Client: The target is an RNA polymerase sigma-70 region 4 domain-containing protein: MTREKLEEYKSKKDEIHELQQKLQHLGEGDSLIGNDVILDYQTGYPRPQSIVGYDYLKEQHLKNKWQHNLDKLTVECIEVELWIEEIPDSLTRRIFRMRYIDGKSQEEVGKAVHMSQSNVSRKIENYINLHKMHKKV

The starting nanobody, numbered sequentially, is: EVQLVESGGGLVQPGGSLTLSCAASGFTSPPYLMAWYRQAPGKKRELVAGVTNLGLTFYMDSVKGRFTISRDNAKNSVYLQMNSLRAEDTAVYYCAAINIVDFDKPYWGQGTLVTVSS

Co-folded model of the target and the binder:
Amino acid sequence: MTREKLEEYKSKKDEIHELQQKLQHLGEGDSLIGNDVILDYQTGYPRPQSIVGYDYLKEQHLKNKWQHNLDKLTVECIEVELWIEEIPDSLTRRIFRMRYIDGKSQEEVGKAVHMSQSNVSRKIENYINLHKMHKKV
Amino acid sequence: EVQLVESGGGLVQPGGSLTLSCAASGFTSPPYLMAWYRQAPGKKRELVAGVTNLGLTFYMDSVKGRFTISRDNAKNSVYLQMNSLRAEDTAVYYCAAINIVDFDKPYWGQGTLVTVSS
Repeated sequence: MTREKLEEYKSKKDEIHELQQKLQHLGEGDSLIGNDVILDYQTGYPRPQSIVGYDYLKEQHLKNKWQHNLDKLTVECIEVELWIEEIPDSLTRRIFRMRYIDGKSQEEVGKAVHMSQSNVSRKIENYINLHKMHKKV
Repeated sequence: EVQLVESGGGLVQPGGSLTLSCAASGFTSPPYLMAWYRQAPGKKRELVAGVTNLGLTFYMDSVKGRFTISRDNAKNSVYLQMNSLRAEDTAVYYCAAINIVDFDKPYWGQGTLVTVSS
């Protein structure tokens, strides 16, 4: 587990929520844009095929990209969550959860666990460095 | 209605193997995420392994290299191959599925008991 992966968690979690909302609307077949366009342009009407076909292909391409990104981000976020919840020391586990899952500053974490910000920072760094050596057990 | 049915639990000796199966029904499209959780007596439920719709997998550290998750989207089924079983793997194993529509509310099976004892 790297500091970079821990620090990216919050942004990735936010992107997951955004992608889930986008896919939820498309997955129901009730996209305000796509469904209205499809219903207005029936296949029995001699409309330019490029209008209807292009909208369908564009929607499928976006859906595929969003699904791929969602799956990748989901695994990355779950791996961070698992690593934190598997921390054996209760105090250390609370510090990492507050800092990286809850998004609290090191100062806010320090207040919650009755430690200085510098001691919080040192504990995080020491734990990450120690477990780099043992990650492949 | 959505249902998850686990099977394959039982009594096994340490070092033994089991394959858990979970059949999902009632979904209109394949679930976004399927996973196995377990709960030992007196402990909270914990994530063991999972697999996404595109086949990306993840595992808790203590089961890596021993357990293998796989998924058949055509059958809406997930499998957990458990090898080199240890006493600490004793738990009720629950299948879970997460739908895009209700991503905050996983669907759960009733569970299947795995006991690892000599």

Consultant: Everything I say about structures and binding is computed, not measured.

Client: Would the binder's T57F variant be a stronger or a weaker candidate?

Consultant: Much weaker, the predictions suggest. T57 in CDR2 only grazes target V75, yet with phenylalanine no reliable pose emerges. That faint contact doesn't explain the loss. The starting design remains our reference.

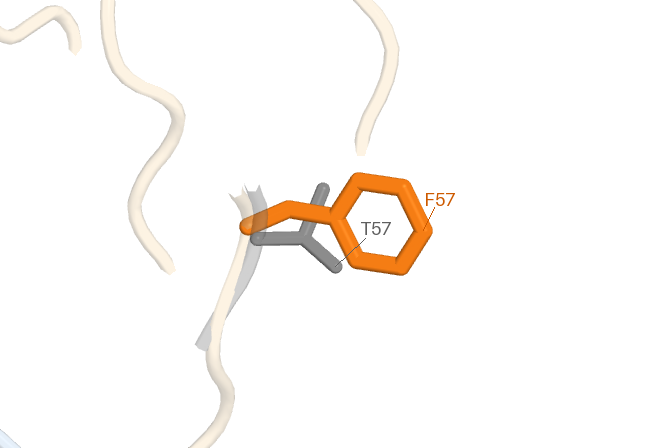
T57F overlaid on the reference pose, old side chain gray and new orange, with no target residues (blue elsewhere) near enough to draw. In every panel, a dashed line is a polar contact in that particular model; some don't hold up in repeat predictions, and the text doesn't count them.

Client: Where does F103P stand relative to the reference?

Consultant: Behind it in predicted binding. F103 in CDR3 rests against target Q20, while the variant cannot be placed reliably. Proline removes the aromatic ring and constrains the backbone, and either could matter.

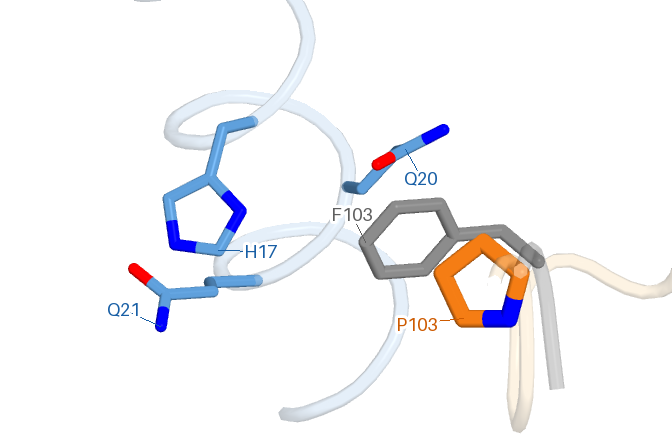
F103P with target H17, Q20 and Q21.

Client: Do L33Y, L54Y and V101H together favour binding or disfavour it?

Consultant: They strongly disfavour it in the model, leaving no dependable pose. Binder L54 in CDR2 lies against target Q67, H68 and D71, with a backbone hydrogen bond to D71. Binder L33 and V101 merely brush target I78 and Q24, respectively. Larger rings may crowd the interface, but no single mutation can be blamed.

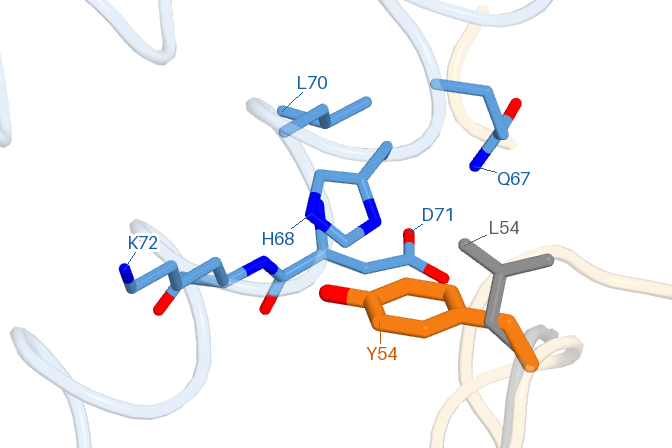
L54Y overlaid on the reference pose, with target Q67, H68 and D71.

Client: Is it true that Y32L, F58Y and F103I would leave binding unaffected?

Consultant: No, predicted binding drops sharply, and no convincing pose remains. In the reference, binder Y32 meets target L70, binder F58 covers target V75 and I78, and binder F103 meets target Q20. Reshaping all these aromatic side chains may disrupt their fit.

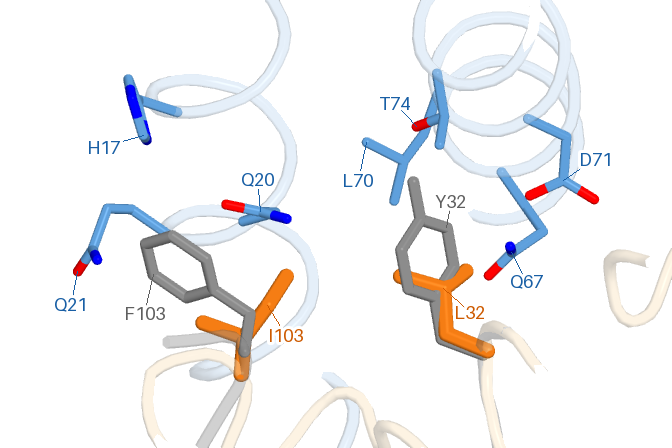
F103I and Y32L overlaid on the reference pose, with target Q20 and L70.

Client: Say we engineer in Y32F, N53V and L54H. Gain, loss, or no real change?

Consultant: A predicted gain, making this the reference. Without the hydroxyl, F32 in CDR1 keeps target L70 and also reaches D71 and T74. Binder H54 retains leucine's contacts and adds a hydrogen bond to target D71, plausibly suiting that acidic residue. Binder V53 only skims D71, where asparagine skims Q67 too. The mutations share the credit.

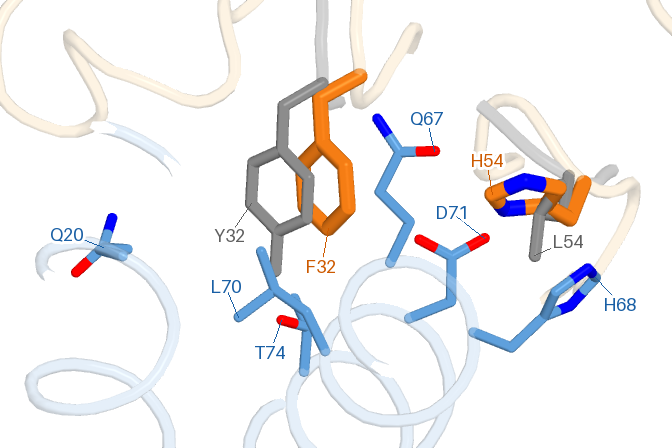
L54H and Y32F with target Q67, H68, L70, D71 and T74.

Client: Would F103Y make a stronger or a weaker candidate?

Consultant: Neither; it seems equivalent in the predictions, so the reference stays. The pose changes, however: binder F103 sits against target Q20, whereas Y103 grazes target E86. This says little about how a hydroxyl suits the original site.

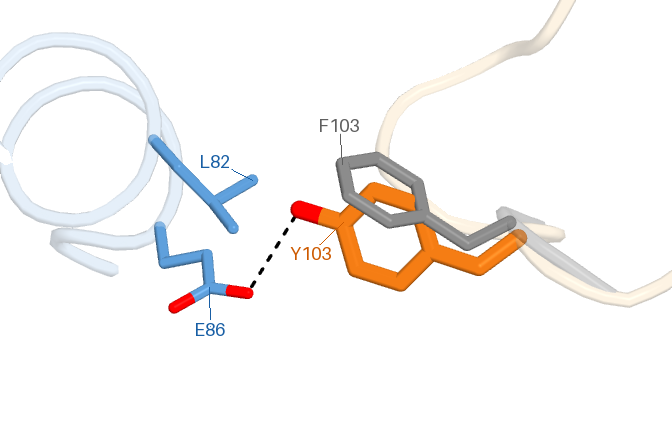
F103Y with target L82 and E86, the old binder overlaid on the new pose.

Client: Where does a variant with F32Y, L56R and I100L stand?

Consultant: Far behind the reference, as computed, with no trustworthy pose. Binder L56 lies across target D71, K72 and V75, so arginine might be repelled by K72. The other mutations restore the hydroxyl at binder position 32 and reshape I100, which touches target L23 and L70. Their effects can't be separated.

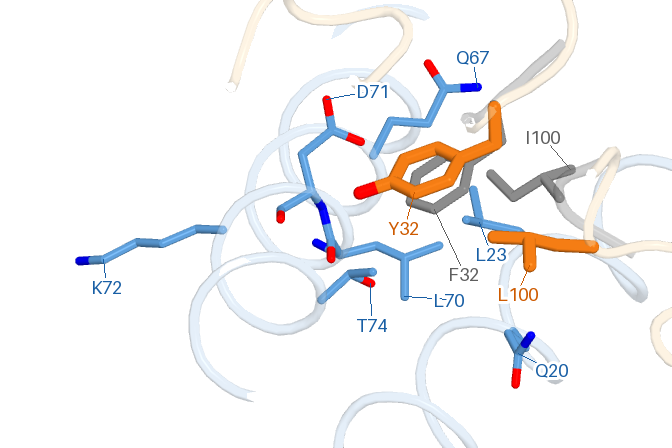
F32Y and I100L overlaid on the reference pose, with target L23, L70, D71 and T74.

Client: Do V53I, T57L and F58L favour binding or disfavour it?

Consultant: They disfavour it in the model, and the pose shifts. Binder I53 has no consistent partner, and L57 brushes target Q20 and T74 instead of V75 and E79. Binder L58 keeps target I78 but loses V75. With the whole binder moving, the cause is unclear.

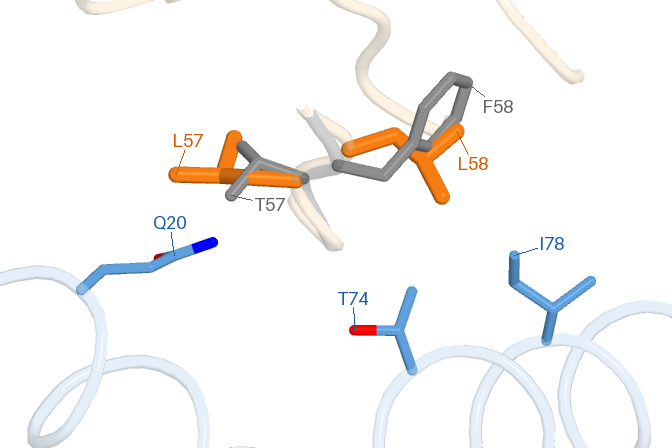
F58L and T57L with target Q20, T74 and I78, the old binder overlaid on the new pose.

Client: Would L33A, V53D and Y59E leave binding unaffected?

Consultant: No, it is expected to fall steeply, with no reliable pose. The original residues only lightly touch target I78, D71 and L82, respectively. Aspartate near target D71 could be repelled, while losing binder L33 and Y59 might unsettle the loops.

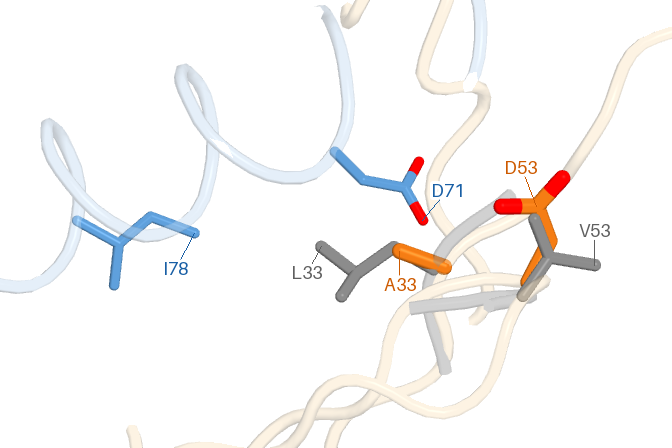
V53D and L33A overlaid on the reference pose, with target D71 and I78.

Client: Say we introduce F32Q, H54Q and I100Y. Gain, loss, or no real change?

Consultant: A computed gain, and this becomes the reference. Binder Q32 keeps target L70 and trades packing against D71 and T74 for a hydrogen bond to Q67. Binder Q54 keeps the backbone bond to target D71 but loses histidine's extra bond and the H68 contact. In CDR3, Y100 meets target Q20 and Q24 instead of L23 and L70. Binder V53 and F103 also settle against target Q67 and H17, respectively. Amides and tyrosine may suit this glutamine-rich surface.

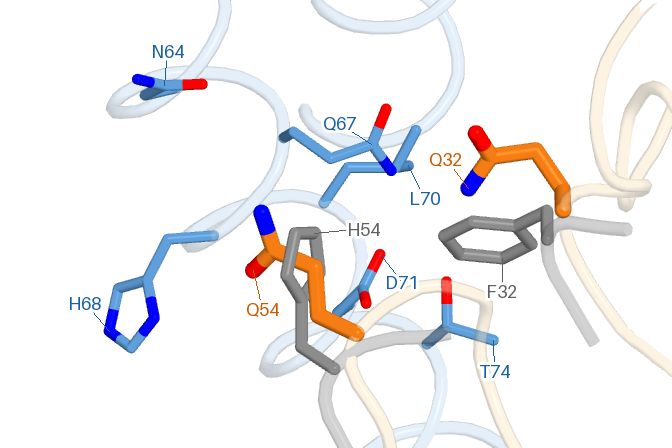
H54Q and F32Q with target Q67, H68, L70 and D71.

Client: Would V53I be stronger or weaker?

Consultant: Neither, by prediction, so valine stays. Both side chains lean on target Q67, and the extra carbon apparently adds little.

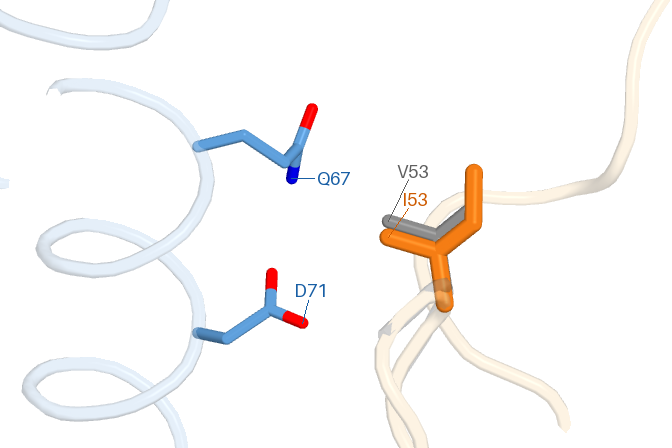
V53I with target Q67 and D71.

Client: Where does the combination Q32Y, Q54L and Y100I stand?

Consultant: Behind the reference in modelled binding. Binder Y32 loses the bond to target Q67 but bonds to T74 and the L70 backbone. Binder L54 regains target H68, and binder I100 touches target Q20, L23 and L70. These reasonable contacts don't readily explain the decline.

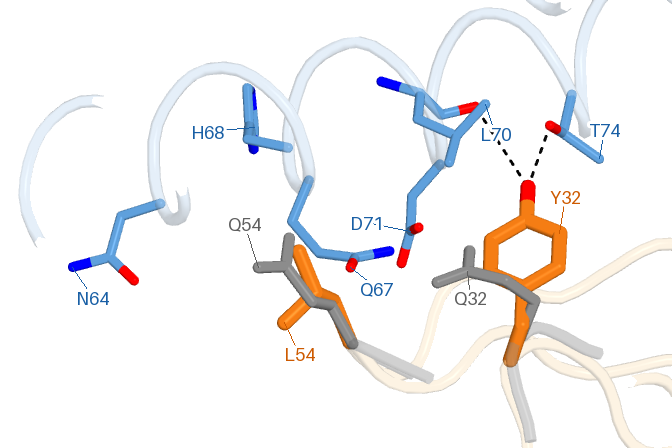
Q54L and Q32Y with target Q67, H68, L70, D71 and T74.

Client: Does V53N favour binding or disfavour it?

Consultant: Neither, the predictions suggest, and the reference holds. Asparagine keeps the contact with target Q67 and adds a backbone hydrogen bond to D71. An added bond need not bring a net benefit, perhaps because polar groups give up water to form it.

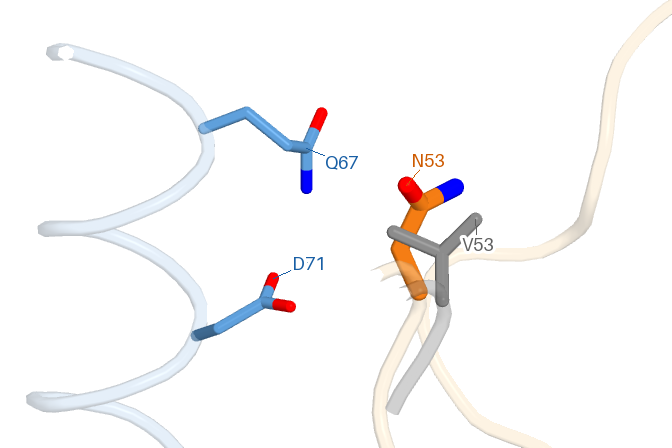
V53N with target Q67 and D71.

Client: Is it true that T52H would leave binding unaffected?

Consultant: No, predicted binding drops greatly. T52 in CDR2 nestles against target D71 and hydrogen-bonds to it. Histidine still touches D71 but bonds to Q67 instead, in a different pose. The ring is probably too large to reproduce threonine's geometry.

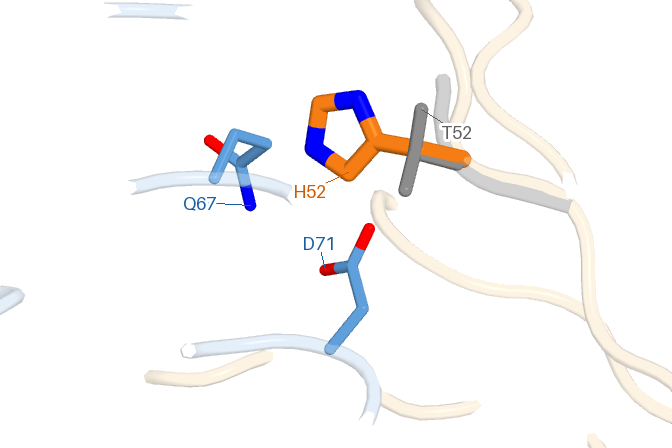
T52H with target Q67 and D71, the old binder overlaid on the new pose.

Client: Say we make L33Y, Y59L and F103R. Gain, loss, or no real change?

Consultant: A large predicted loss, without a credible pose. Binder F103 gives up the ring that rests on target H17, while binder L33 and Y59 have only glancing contacts with target I78 and L82 to lose. Any of the mutations could be responsible.

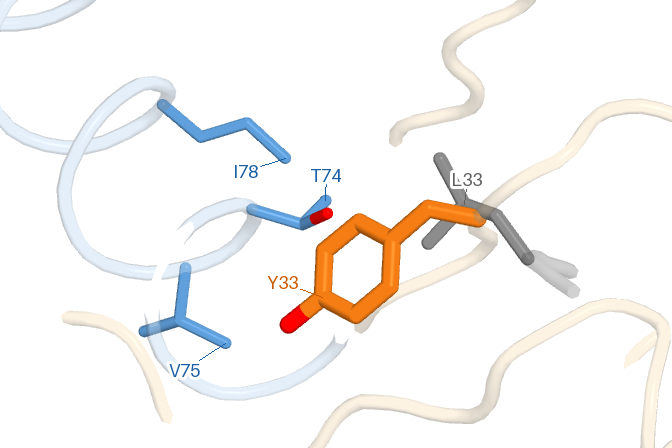
L33Y with target T74, V75 and I78.

Client: Would Y59V alone be stronger or weaker?

Consultant: Much weaker in the model, which cannot place it confidently. Y59 in CDR2 hardly reaches target L82, so contacts don't explain this. The tyrosine may support the binder's own structure.

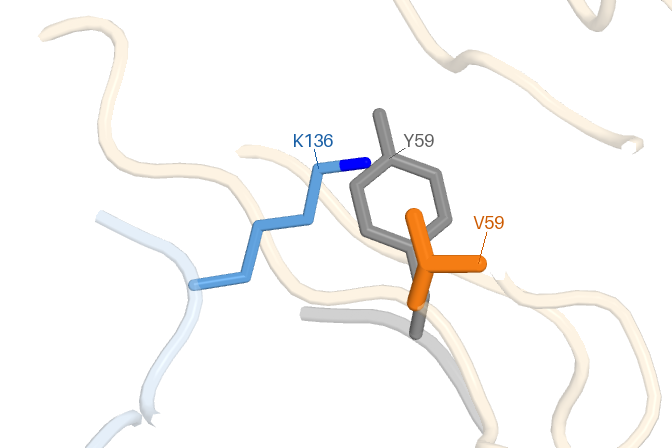
Y59V with target K136.

Client: Where does F58V stand relative to the reference?

Consultant: Ahead in predicted binding, so it is kept. In CDR2, V58 holds target I78 but lets go of V75. Elsewhere, binder Q32 gains a hydrogen bond to target T74, binder L33 closes onto target I78, and framework K44 forms a salt bridge with target E85. A smaller side chain may let the binder seat better, although the earlier variant containing F58L suggests that shrinking it is no guarantee.

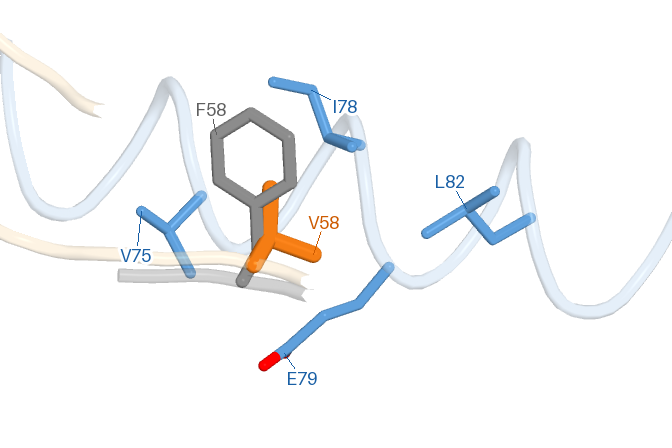
F58V with target V75, I78, E79 and L82.

Client: Which design is best overall?

Consultant: That one, carrying Y32Q, N53V, L54Q, F58V and I100Y. It has a confidently modelled interface and is predicted to bind far better than the start: EVQLVESGGGLVQPGGSLTLSCAASGFTSPPQLMAWYRQAPGKKRELVAGVTVQGLTVYMDSVKGRFTISRDNAKNSVYLQMNSLRAEDTAVYYCAAINYVDFDKPYWGQGTLVTVSS

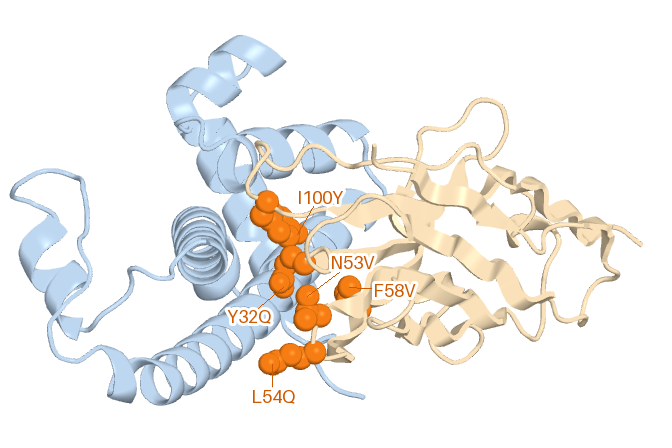
The final complex, target pale blue and binder pale orange, with side chains that differ from the start as orange spheres.

Client: What does this target want from a binder?

Consultant: The predictions favour neutral hydrogen-bonding partners around Q67, D71 and T74 on the target's helical surface. Binder Q32 bonds to each, while the small T52 and the backbone at Q54 hold D71. Binder position 53 is tolerant, accepting valine, isoleucine or asparagine.

Alongside, they favour aliphatic packing: binder L56 on target V75, binder L33 and V58 on target I78, and framework L47 on target L82. Valine at 58 is the only individually isolated improvement. Aromatic Y100 spans target I16, H17, Q20 and T74, and binder K44 and D104 form salt bridges with target E85 and K13, respectively.

In the binder, the predictions argue against histidine at 52, phenylalanine at 57, valine at 59 and proline at 103. New charges at 53, 56, 59 or 103 also fare poorly, though only seen in combinations. Treat T57 and Y59 with care, since a residue can matter while scarcely touching the target.